Designing a nanobody against a YdhG-like domain

This site asks a binder to handle mixed chemistry. On the target, a YdhG-like domain-containing protein from Bacteroidota, tyrosine rings and methionine share a surface with basic side chains, small hydroxyl groups and exposed loop backbone. A binder has to cover the greasy parts while giving hydrogen-bond partners to the polar groups it takes away from water.

Target sequence: MKKPADTNIYIASFPDDIRIMLEELRHTIIQAAPHATEIISYGMPAYKQHGVLVYFAAQSKHIGFYPGAKAIEVFANELTPYDTSKGTIRFCIDAPLPLELVTRITQFRVKDDQALFELKKAKKSKK

Starting nanobody: EVQLVESGGGLVQAGGSLRLSCVASGITSDLDFMAWYRQPPGNERDWVATIVDELPFYADSVKGRFTVSRDNAKNTLYLQMNSLEPEDTATYYCWDAWDLIWGQGTLVTVSS

Backbone model:
């Protein structure tokens, strides 16, 4: 079953102040991962190269950024100001987004995604 | 090691209801990005519902009939299925997006 949806439609469903924050996050991710494909996955905007790099979504009282468990572990010291869980970073809607940190986390995911792809390719070519 | 075990499947008549459960065990982690999938006989797995943080998402085919929820105290994800139709017949799987783990599935059969 396919649901025709895109990130423009997703973001347009929110109030102006939330839309502005979501567009900031979107543009930051696109610039950090210029070769990623923007898709809707699990009803959320997502960015995919070999696998999905990151997702984001507006929640009831925060904006969720979902780079996965390895990114949370790697950036743990810089994430202490934020509410986090295993693969999740939660940004308050009342504060500016840490766009430089989002850039670095997204760039990490690009490198990690590529590294996993190269490891799989190297294993396949060693016989 | 995280393991997911689904239960609550069975035979039900059209128009009926079932509640599926997915219990997580092993390394305790937040169940903050979980999904339900289903595989109809002879077909591929289809996404059904997701819960991310506090927010559920649903496939169009189940919206308004199914409700996903979570009980963190019991490490359990639920799928409440109402107004069941024969087209809902499938094996239902729980998915943990962060650990990349599937459950073994629970069969739901909806008779006309």
């Amino acid at each position: 079953m396919k649901k025709p949806a895109d990130t423009n439609i997703y973001i347009a469903s929110f109030p102006d102040d939330i839309r502005i924050m979501l567009e900031e996050l979107r543009h930051t991710i696109i610039q950090a991962a210029p070769h990623a494909t923007e898709i809707i996955s699990y009803g959320m905007p997502a960015y995919k190269q070999h696998g999905v790099l990151v997702y984001f979504a507006a929640q009831s009282k925060h904006i969720g950024f979902y780079p996965g468990a390895k990114a949370i572990e790697v950036f743990a010291n810089e994430l202490t100001p934020y509410d986090t869980s295993k693969g999740t970073i939660r940004f308050c809607i009342d504060a500016p987004l840490p766009l430089e940190l989002v850039t670095r986390i997204t760039q990490f995911r690009v490198k990690d995604d590529q590294a996993l792809f190269e490891l799989k390719k190297a294993k396949k070519s060693k016989k | 090691e995280v393991q997911l075990v689904e239960s609550g499947g069975g035979l039900v008549q059209a128009g009926g209801s079932l509640r599926l459960s997915c219990v997580a065990s092993g390394i305790t982690s937040d169940l903050d990005f979980m999904a339900w999938y289903r595989q109809p006989p002879g077909n591929e797995r289809d996404w059904v519902a997701t819960i991310v943080d506090e927010l559920p998402f649903y496939a169009d085919s189940v919206k308004g009939r199914f409700t996903v929820s979570r009980d963190n105290a019991k490490n359990t994800l639920y799928l409440q299925m109402n107004s069941l139709e024969p087209e809902d017949t499938a094996t239902y799987y729980c998915w943990d997006a962060w650990d990349l783990i599937w459950g073994q599935g629970t069969l739901v059969t909806v008779s006309s």

Every structure and change in binding described here is computed, and none is measured. Residues are numbered sequentially along each chain, not by an antibody scheme.

In the starting model, the nanobody uses its framework and all three binding loops (CDR1 to CDR3) to surround target Tyr42. CDR2 also meets the region around target Gln59 and Arg90, while CDR1 and CDR3 reach the target loop from Ser85 to Thr88. All changes are in the binder, each made on the best design so far.

1. For aspartate 30 to lysine, the predicted verdict is inconsequential. In CDR1, Asp30 only grazes target Ser85 and Lys86, and the lysine puts a positive charge near target Arg90. That sounds unfavorable, but the position may be peripheral enough to tolerate it. The starting design stays.

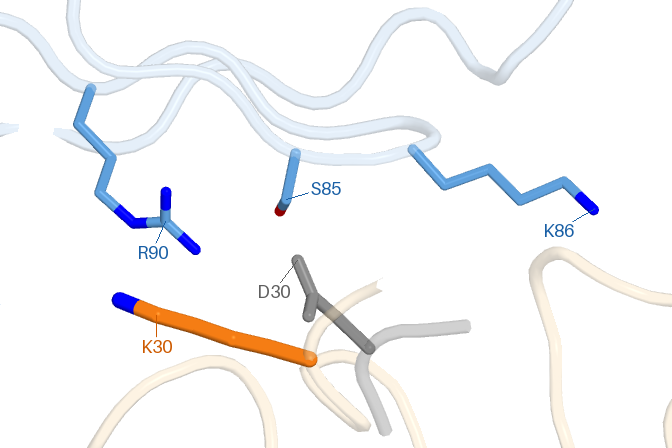
Aspartate 30 to lysine beside target Ser85, Lys86 and Arg90, with the old side chain gray, the new one orange and target residues blue. Dashes in these pictures mark polar contacts in a single prediction; the description keeps to bonds found in a majority of the models.

2. The thing to know about alanine 35 to glutamine is that it leaves predicted binding about the same. The small CDR1 alanine hardly reaches target Tyr42, whereas glutamine rests against it. Meanwhile, Tyr42 loses its packing with binder Phe33 and its hydrogen bond to binder Trp95, so gains and losses may cancel. The change is not kept.

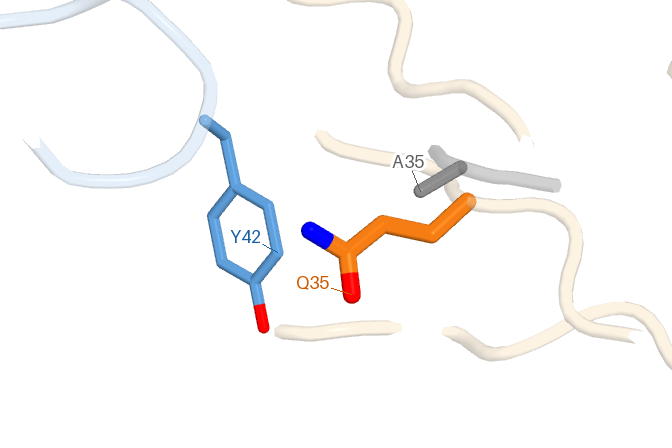
Alanine 35 to glutamine, with target Tyr42.

3. If phenylalanine 33 is changed to asparagine, the binder is expected to bind far worse. This CDR1 ring lies against target Tyr42, Met44 and Tyr55, a patch that a short polar amide probably cannot cover. The variant has no reliably modelled position on the target, and Phe33 stays.

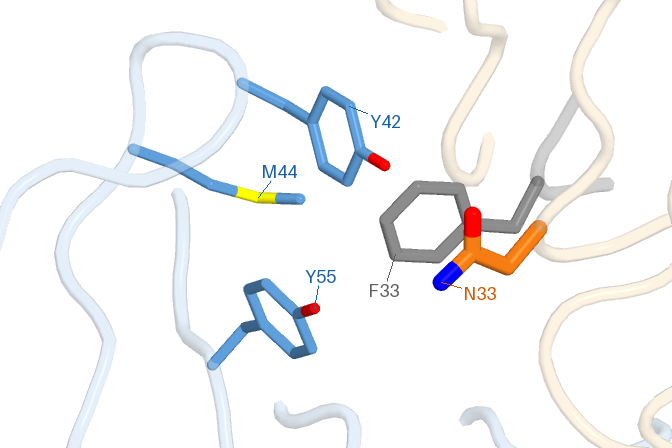
Phenylalanine 33 to asparagine, with target Tyr42, Met44 and Tyr55.

4. Threonine 50 to tyrosine comes out as detrimental in the prediction. Both side chains touch target Tyr42 from CDR2, and tyrosine adds a hydrogen bond to the backbone of target Gly43. However, Tyr42 loses its hydrogen bond to binder Tyr37 and its packing with binder Trp47. The larger ring seems to disturb these framework contacts, and it is dropped.

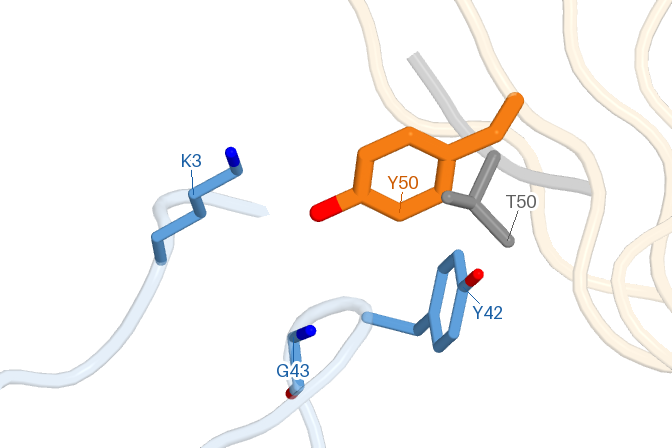
Threonine 50 to tyrosine, with target Lys3, Tyr42 and Gly43.

5. Taken together, phenylalanine 33 to leucine, valine 52 to proline and glutamate 54 to glutamine greatly weaken the predicted interaction. Besides removing the Phe33 ring, they alter CDR2, where Val52 touches target Met44 and Tyr66 and bonds through its backbone to Gln59, and Glu54 hydrogen-bonds to target Ser60. No trustworthy complex emerges, so no single change can be blamed. None is kept.

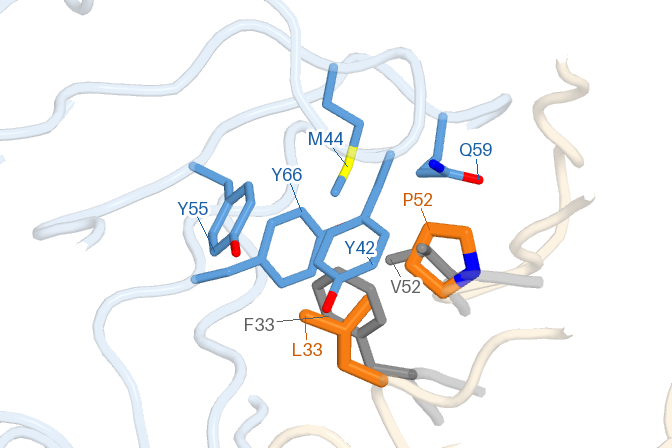
Phenylalanine 33 to leucine and valine 52 to proline, with target Tyr42, Met44, Tyr55, Gln59 and Tyr66.

6. With phenylalanine 57 changed to tyrosine, the binder is expected to bind much as before. The CDR2 ring still lies on target Tyr42 and Gly43, and it trades target Met44 for Met1. The added hydroxyl makes no evident hydrogen bond to the target, which may be why it brings nothing. The starting design remains the best so far.

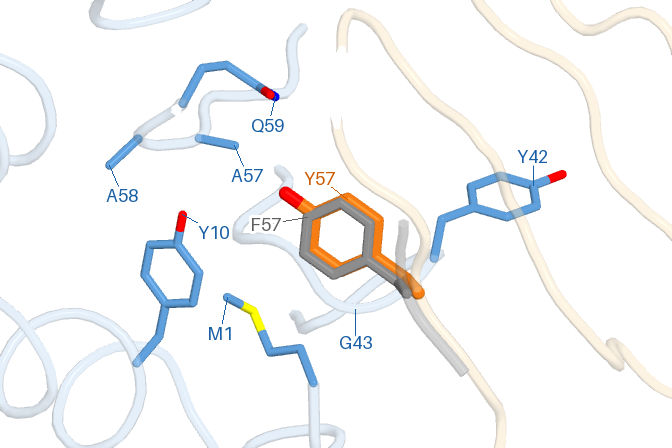
Phenylalanine 57 to tyrosine, with target residues including Met1, Tyr42 and Gly43.

7. For aspartate 30 to serine, aspartate 32 to glutamate and alanine 97 to valine together, the predicted verdict is strongly beneficial. In CDR1, Glu32 keeps the aspartate's hydrogen bonds to target Ser85 and Thr88. One carbon longer, it also lies against Ser85 and Lys86 and bonds to the backbone of Lys86 and Gly87, plausibly because backbone amides suit a carboxylate. In CDR3, Val97 reaches target Tyr42, where alanine has no lasting contact, while binder Ser30 only brushes target Lys86. The credit cannot be divided, and all three changes are carried forward.

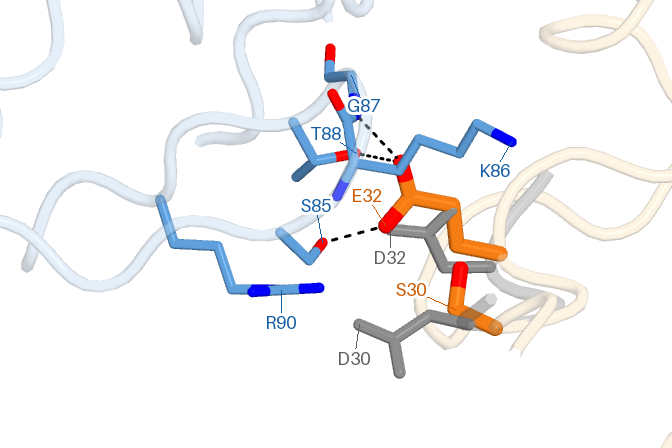
Aspartate 32 to glutamate and aspartate 30 to serine, with target Ser85, Lys86, Gly87, Thr88 and Arg90.

8. The thing to know about combining glutamate 32 to tyrosine, threonine 50 to tyrosine and aspartate 99 to glutamate is that it sharply weakens predicted binding. The variant removes the carboxylate that holds the target loop, repeats a change that is unfavorable alone, and lengthens the CDR3 acid that forms a salt bridge with target Lys86. Any of these could contribute, and the complex is too uncertain to say which. All are discarded.

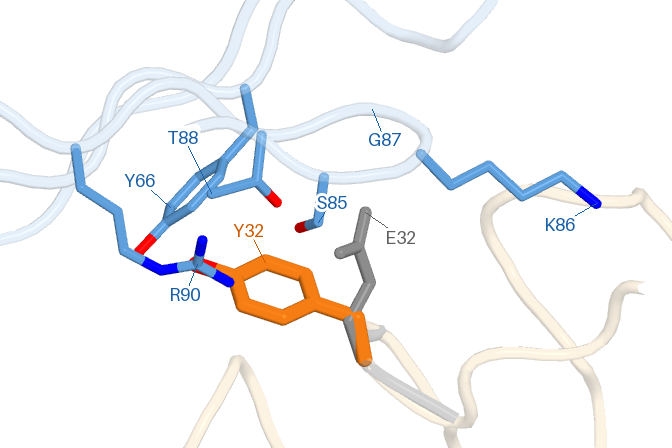
Glutamate 32 to tyrosine, laid onto the earlier design's pose, with target Tyr66, Ser85 to Thr88, and Arg90.

9. If the binder is given valine 52 to glycine, aspartate 53 to glutamine and valine 97 to arginine, it is predicted to bind far worse. In CDR2, Asp53 forms a salt bridge with target Arg90 that neutral glutamine cannot make. Glycine removes the side chain touching target Met44 and Tyr66, and arginine puts a long, charged group where valine meets target Tyr42. Without a dependable model of the complex, these remain possible causes only. The variant is set aside.

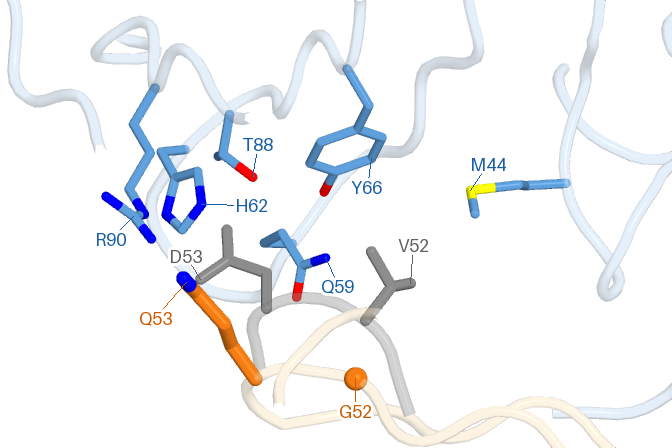
Aspartate 53 to glutamine and valine 52 to glycine, laid onto the earlier design's pose, with target Met44, Gln59, His62, Tyr66 and Arg90.

10. Phenylalanine 57 to asparagine comes out as beneficial in the prediction. In the best design so far, the ring touches target Met1, Tyr42 and Gly43. Asparagine stays against Tyr42 and Gly43 and adds a hydrogen bond to the Tyr42 backbone. Since tyrosine brings no gain here, a short amide that can pair with backbone appears to suit the spot better than a ring. Asn57 is carried forward.

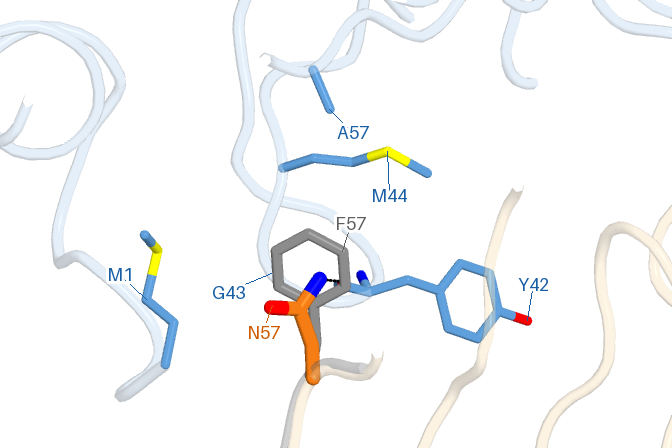
Phenylalanine 57 to asparagine, with target Met1, Tyr42, Gly43 and Met44.

11. Changing phenylalanine 33 to tyrosine greatly weakens the modelled interaction. The ring still meets target Tyr42, Met44 and Tyr55, but binder Glu32 loses its packing on target Ser85 and Lys86 and its bond to the Lys86 backbone. Making room for the hydroxyl may shift CDR1, and a new bond from binder Lys63 to the backbone of target Met1 evidently does not compensate. Phe33 stays.

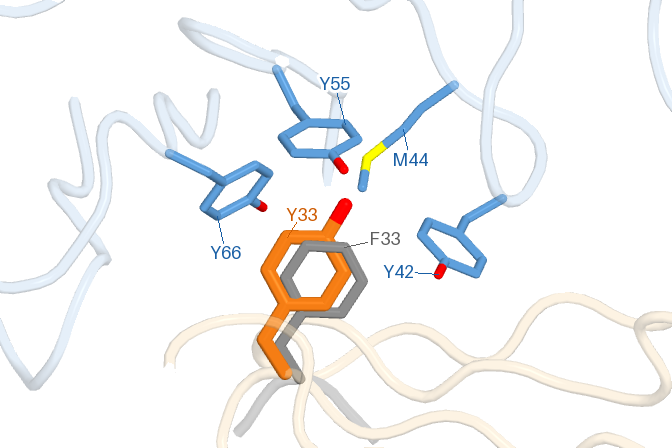
Phenylalanine 33 to tyrosine, with target Tyr42, Met44, Tyr55 and Tyr66.

12. Given valine 52 to proline alone, the binder is expected to bind better. Proline keeps the contact with target Met44 but gives up Tyr66 and the backbone hydrogen bond to Gln59. Nearby, binder Glu54 leaves target His62, settles against Gln59 and bonds to the Ser60 backbone. Proline's restricted backbone may hold CDR2 in a helpful shape. The result also suggests that proline alone does not explain variant 5, although the surrounding sequence now differs. Pro52 is carried forward.

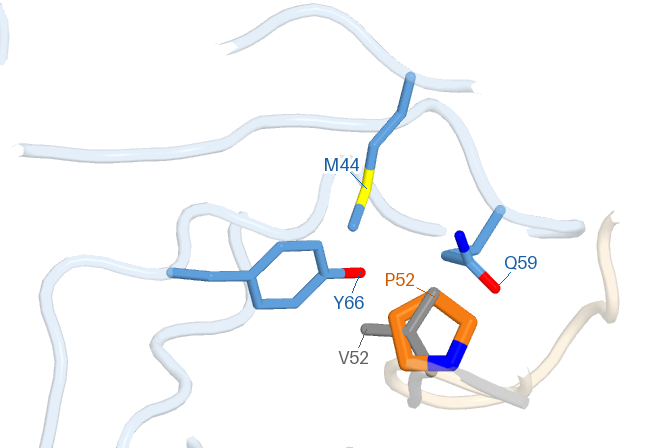
Valine 52 to proline, with target Met44, Gln59 and Tyr66.

13. For aspartate 53 to glutamate, the predicted verdict is detrimental. Glutamate keeps the salt bridge to target Arg90 and the hydrogen bonds to His62 and Tyr66, and it touches more of the target, although binder Glu54 loses its packing on target Gln59. The contacts do not readily explain the loss; perhaps the longer chain fits only with strain. Asp53 stays.

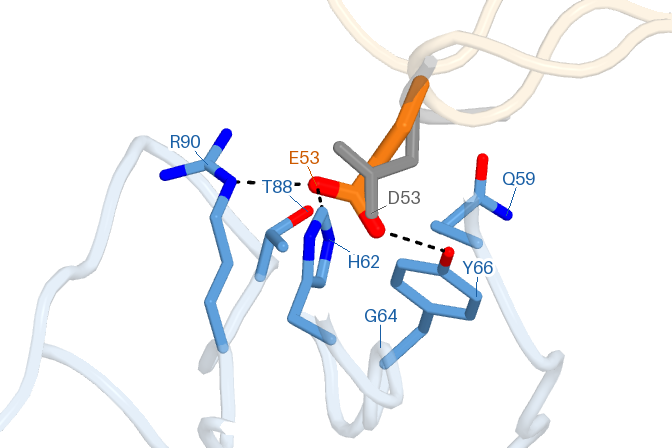
Aspartate 53 to glutamate, with target Gln59, His62, Tyr66, Thr88 and Arg90.

14. The thing to know about aspartate 53 to tyrosine is that it weakens the predicted interaction. The ring lies against target Gln59, His62 and Arg90 but makes neither the aspartate's hydrogen bonds nor its salt bridge. Binder Glu32 now pairs with Arg90 and loses part of its hold on target Ser85 and Lys86. Alongside the glutamate result, this suggests that the position suits a short acid. The change is dropped.

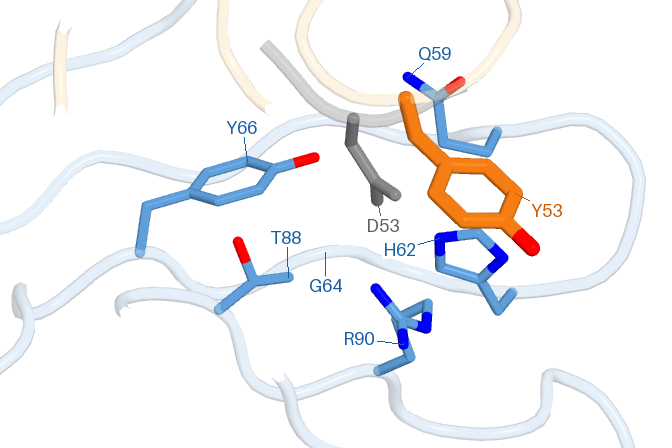
Aspartate 53 to tyrosine, with target Gln59, His62, Tyr66, Thr88 and Arg90.

15. If serine 30 is changed to lysine, the binder is expected to bind about the same. Either residue only skims target Lys86, which fits the view from variant 1 that this position lies at the rim of the interface. Ser30 is retained.

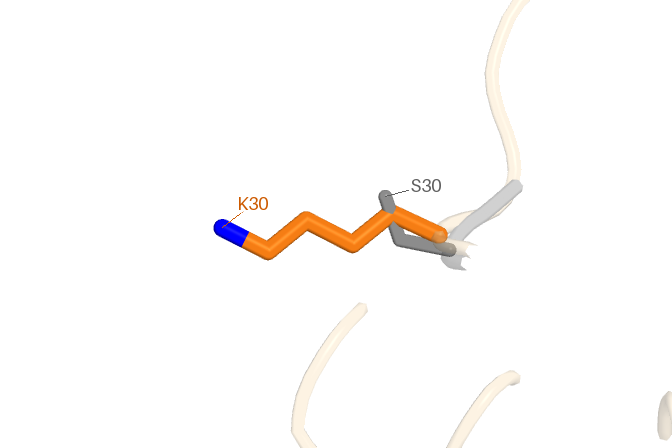
Serine 30 to lysine, with no target residue close enough to be drawn.

16. Phenylalanine 33 to isoleucine comes out as strongly detrimental in the prediction. Isoleucine touches target Met44, Tyr55 and Tyr66 but no longer Tyr42, and binder Trp98 loses its packing on target Tyr66 and Lys86. Despite new contacts elsewhere, a branched hydrophobic side chain seems a poor substitute for the flat ring. Phe33 stays.

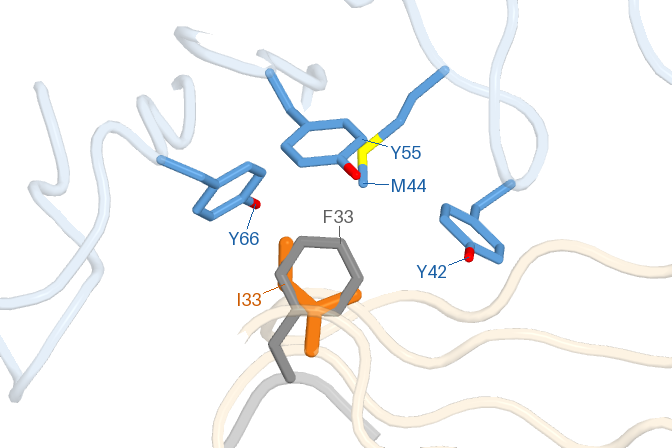
Phenylalanine 33 to isoleucine, with target Tyr42, Met44, Tyr55 and Tyr66.

The best design overall is variant 12, which differs from the start by Ser30, Glu32, Pro52, Asn57 and Val97. It is predicted to bind far better than the starting nanobody, and its interface is modelled with confidence.

Final sequence: EVQLVESGGGLVQAGGSLRLSCVASGITSSLEFMAWYRQPPGNERDWVATIPDELPNYADSVKGRFTVSRDNAKNTLYLQMNSLEPEDTATYYCWDVWDLIWGQGTLVTVSS

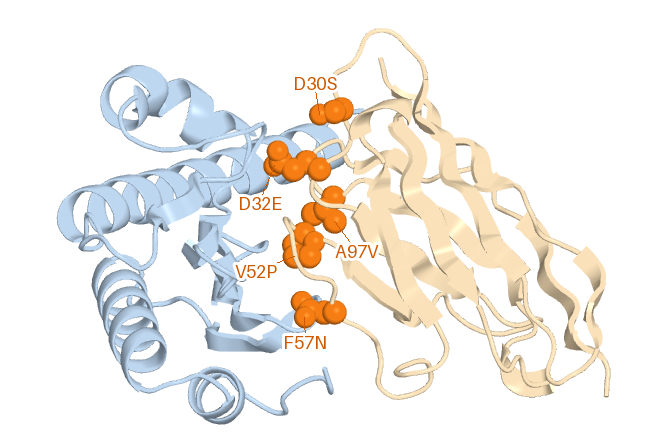
The whole final complex, with the target pale blue, the binder pale orange and side chains that differ from the start as orange spheres.

The predictions favor a binder that encloses target Tyr42 without crowding it. Binder Tyr37 and Trp95 supply hydrogen bonds, while Phe33, Ala35, Trp47, Thr50 and Val97 supply packing. Position 33 appears to need phenylalanine, since asparagine, tyrosine and isoleucine are each far worse. Position 50 does better with threonine than with bulky tyrosine.

Around that center, the predictions favor well-placed polar groups: Asp53 against target His62, Tyr66 and Arg90, Asn57 against the target Tyr42 backbone, and Glu32 in the target loop from Ser85 to Thr88, though its gain is seen only together with Ser30 and Val97. Proline is preferred at position 52, beside target Met44. Binder Trp98 and Asp99 add aromatic packing and a salt bridge at target Lys86, but neither is tested alone, and position 30 tolerates varied side chains.

What to avoid is replacing Phe33, enlarging Asp53, or adding bulk that gains a contact by displacing its neighbors. On this target, touching more of the surface does not by itself improve predicted binding.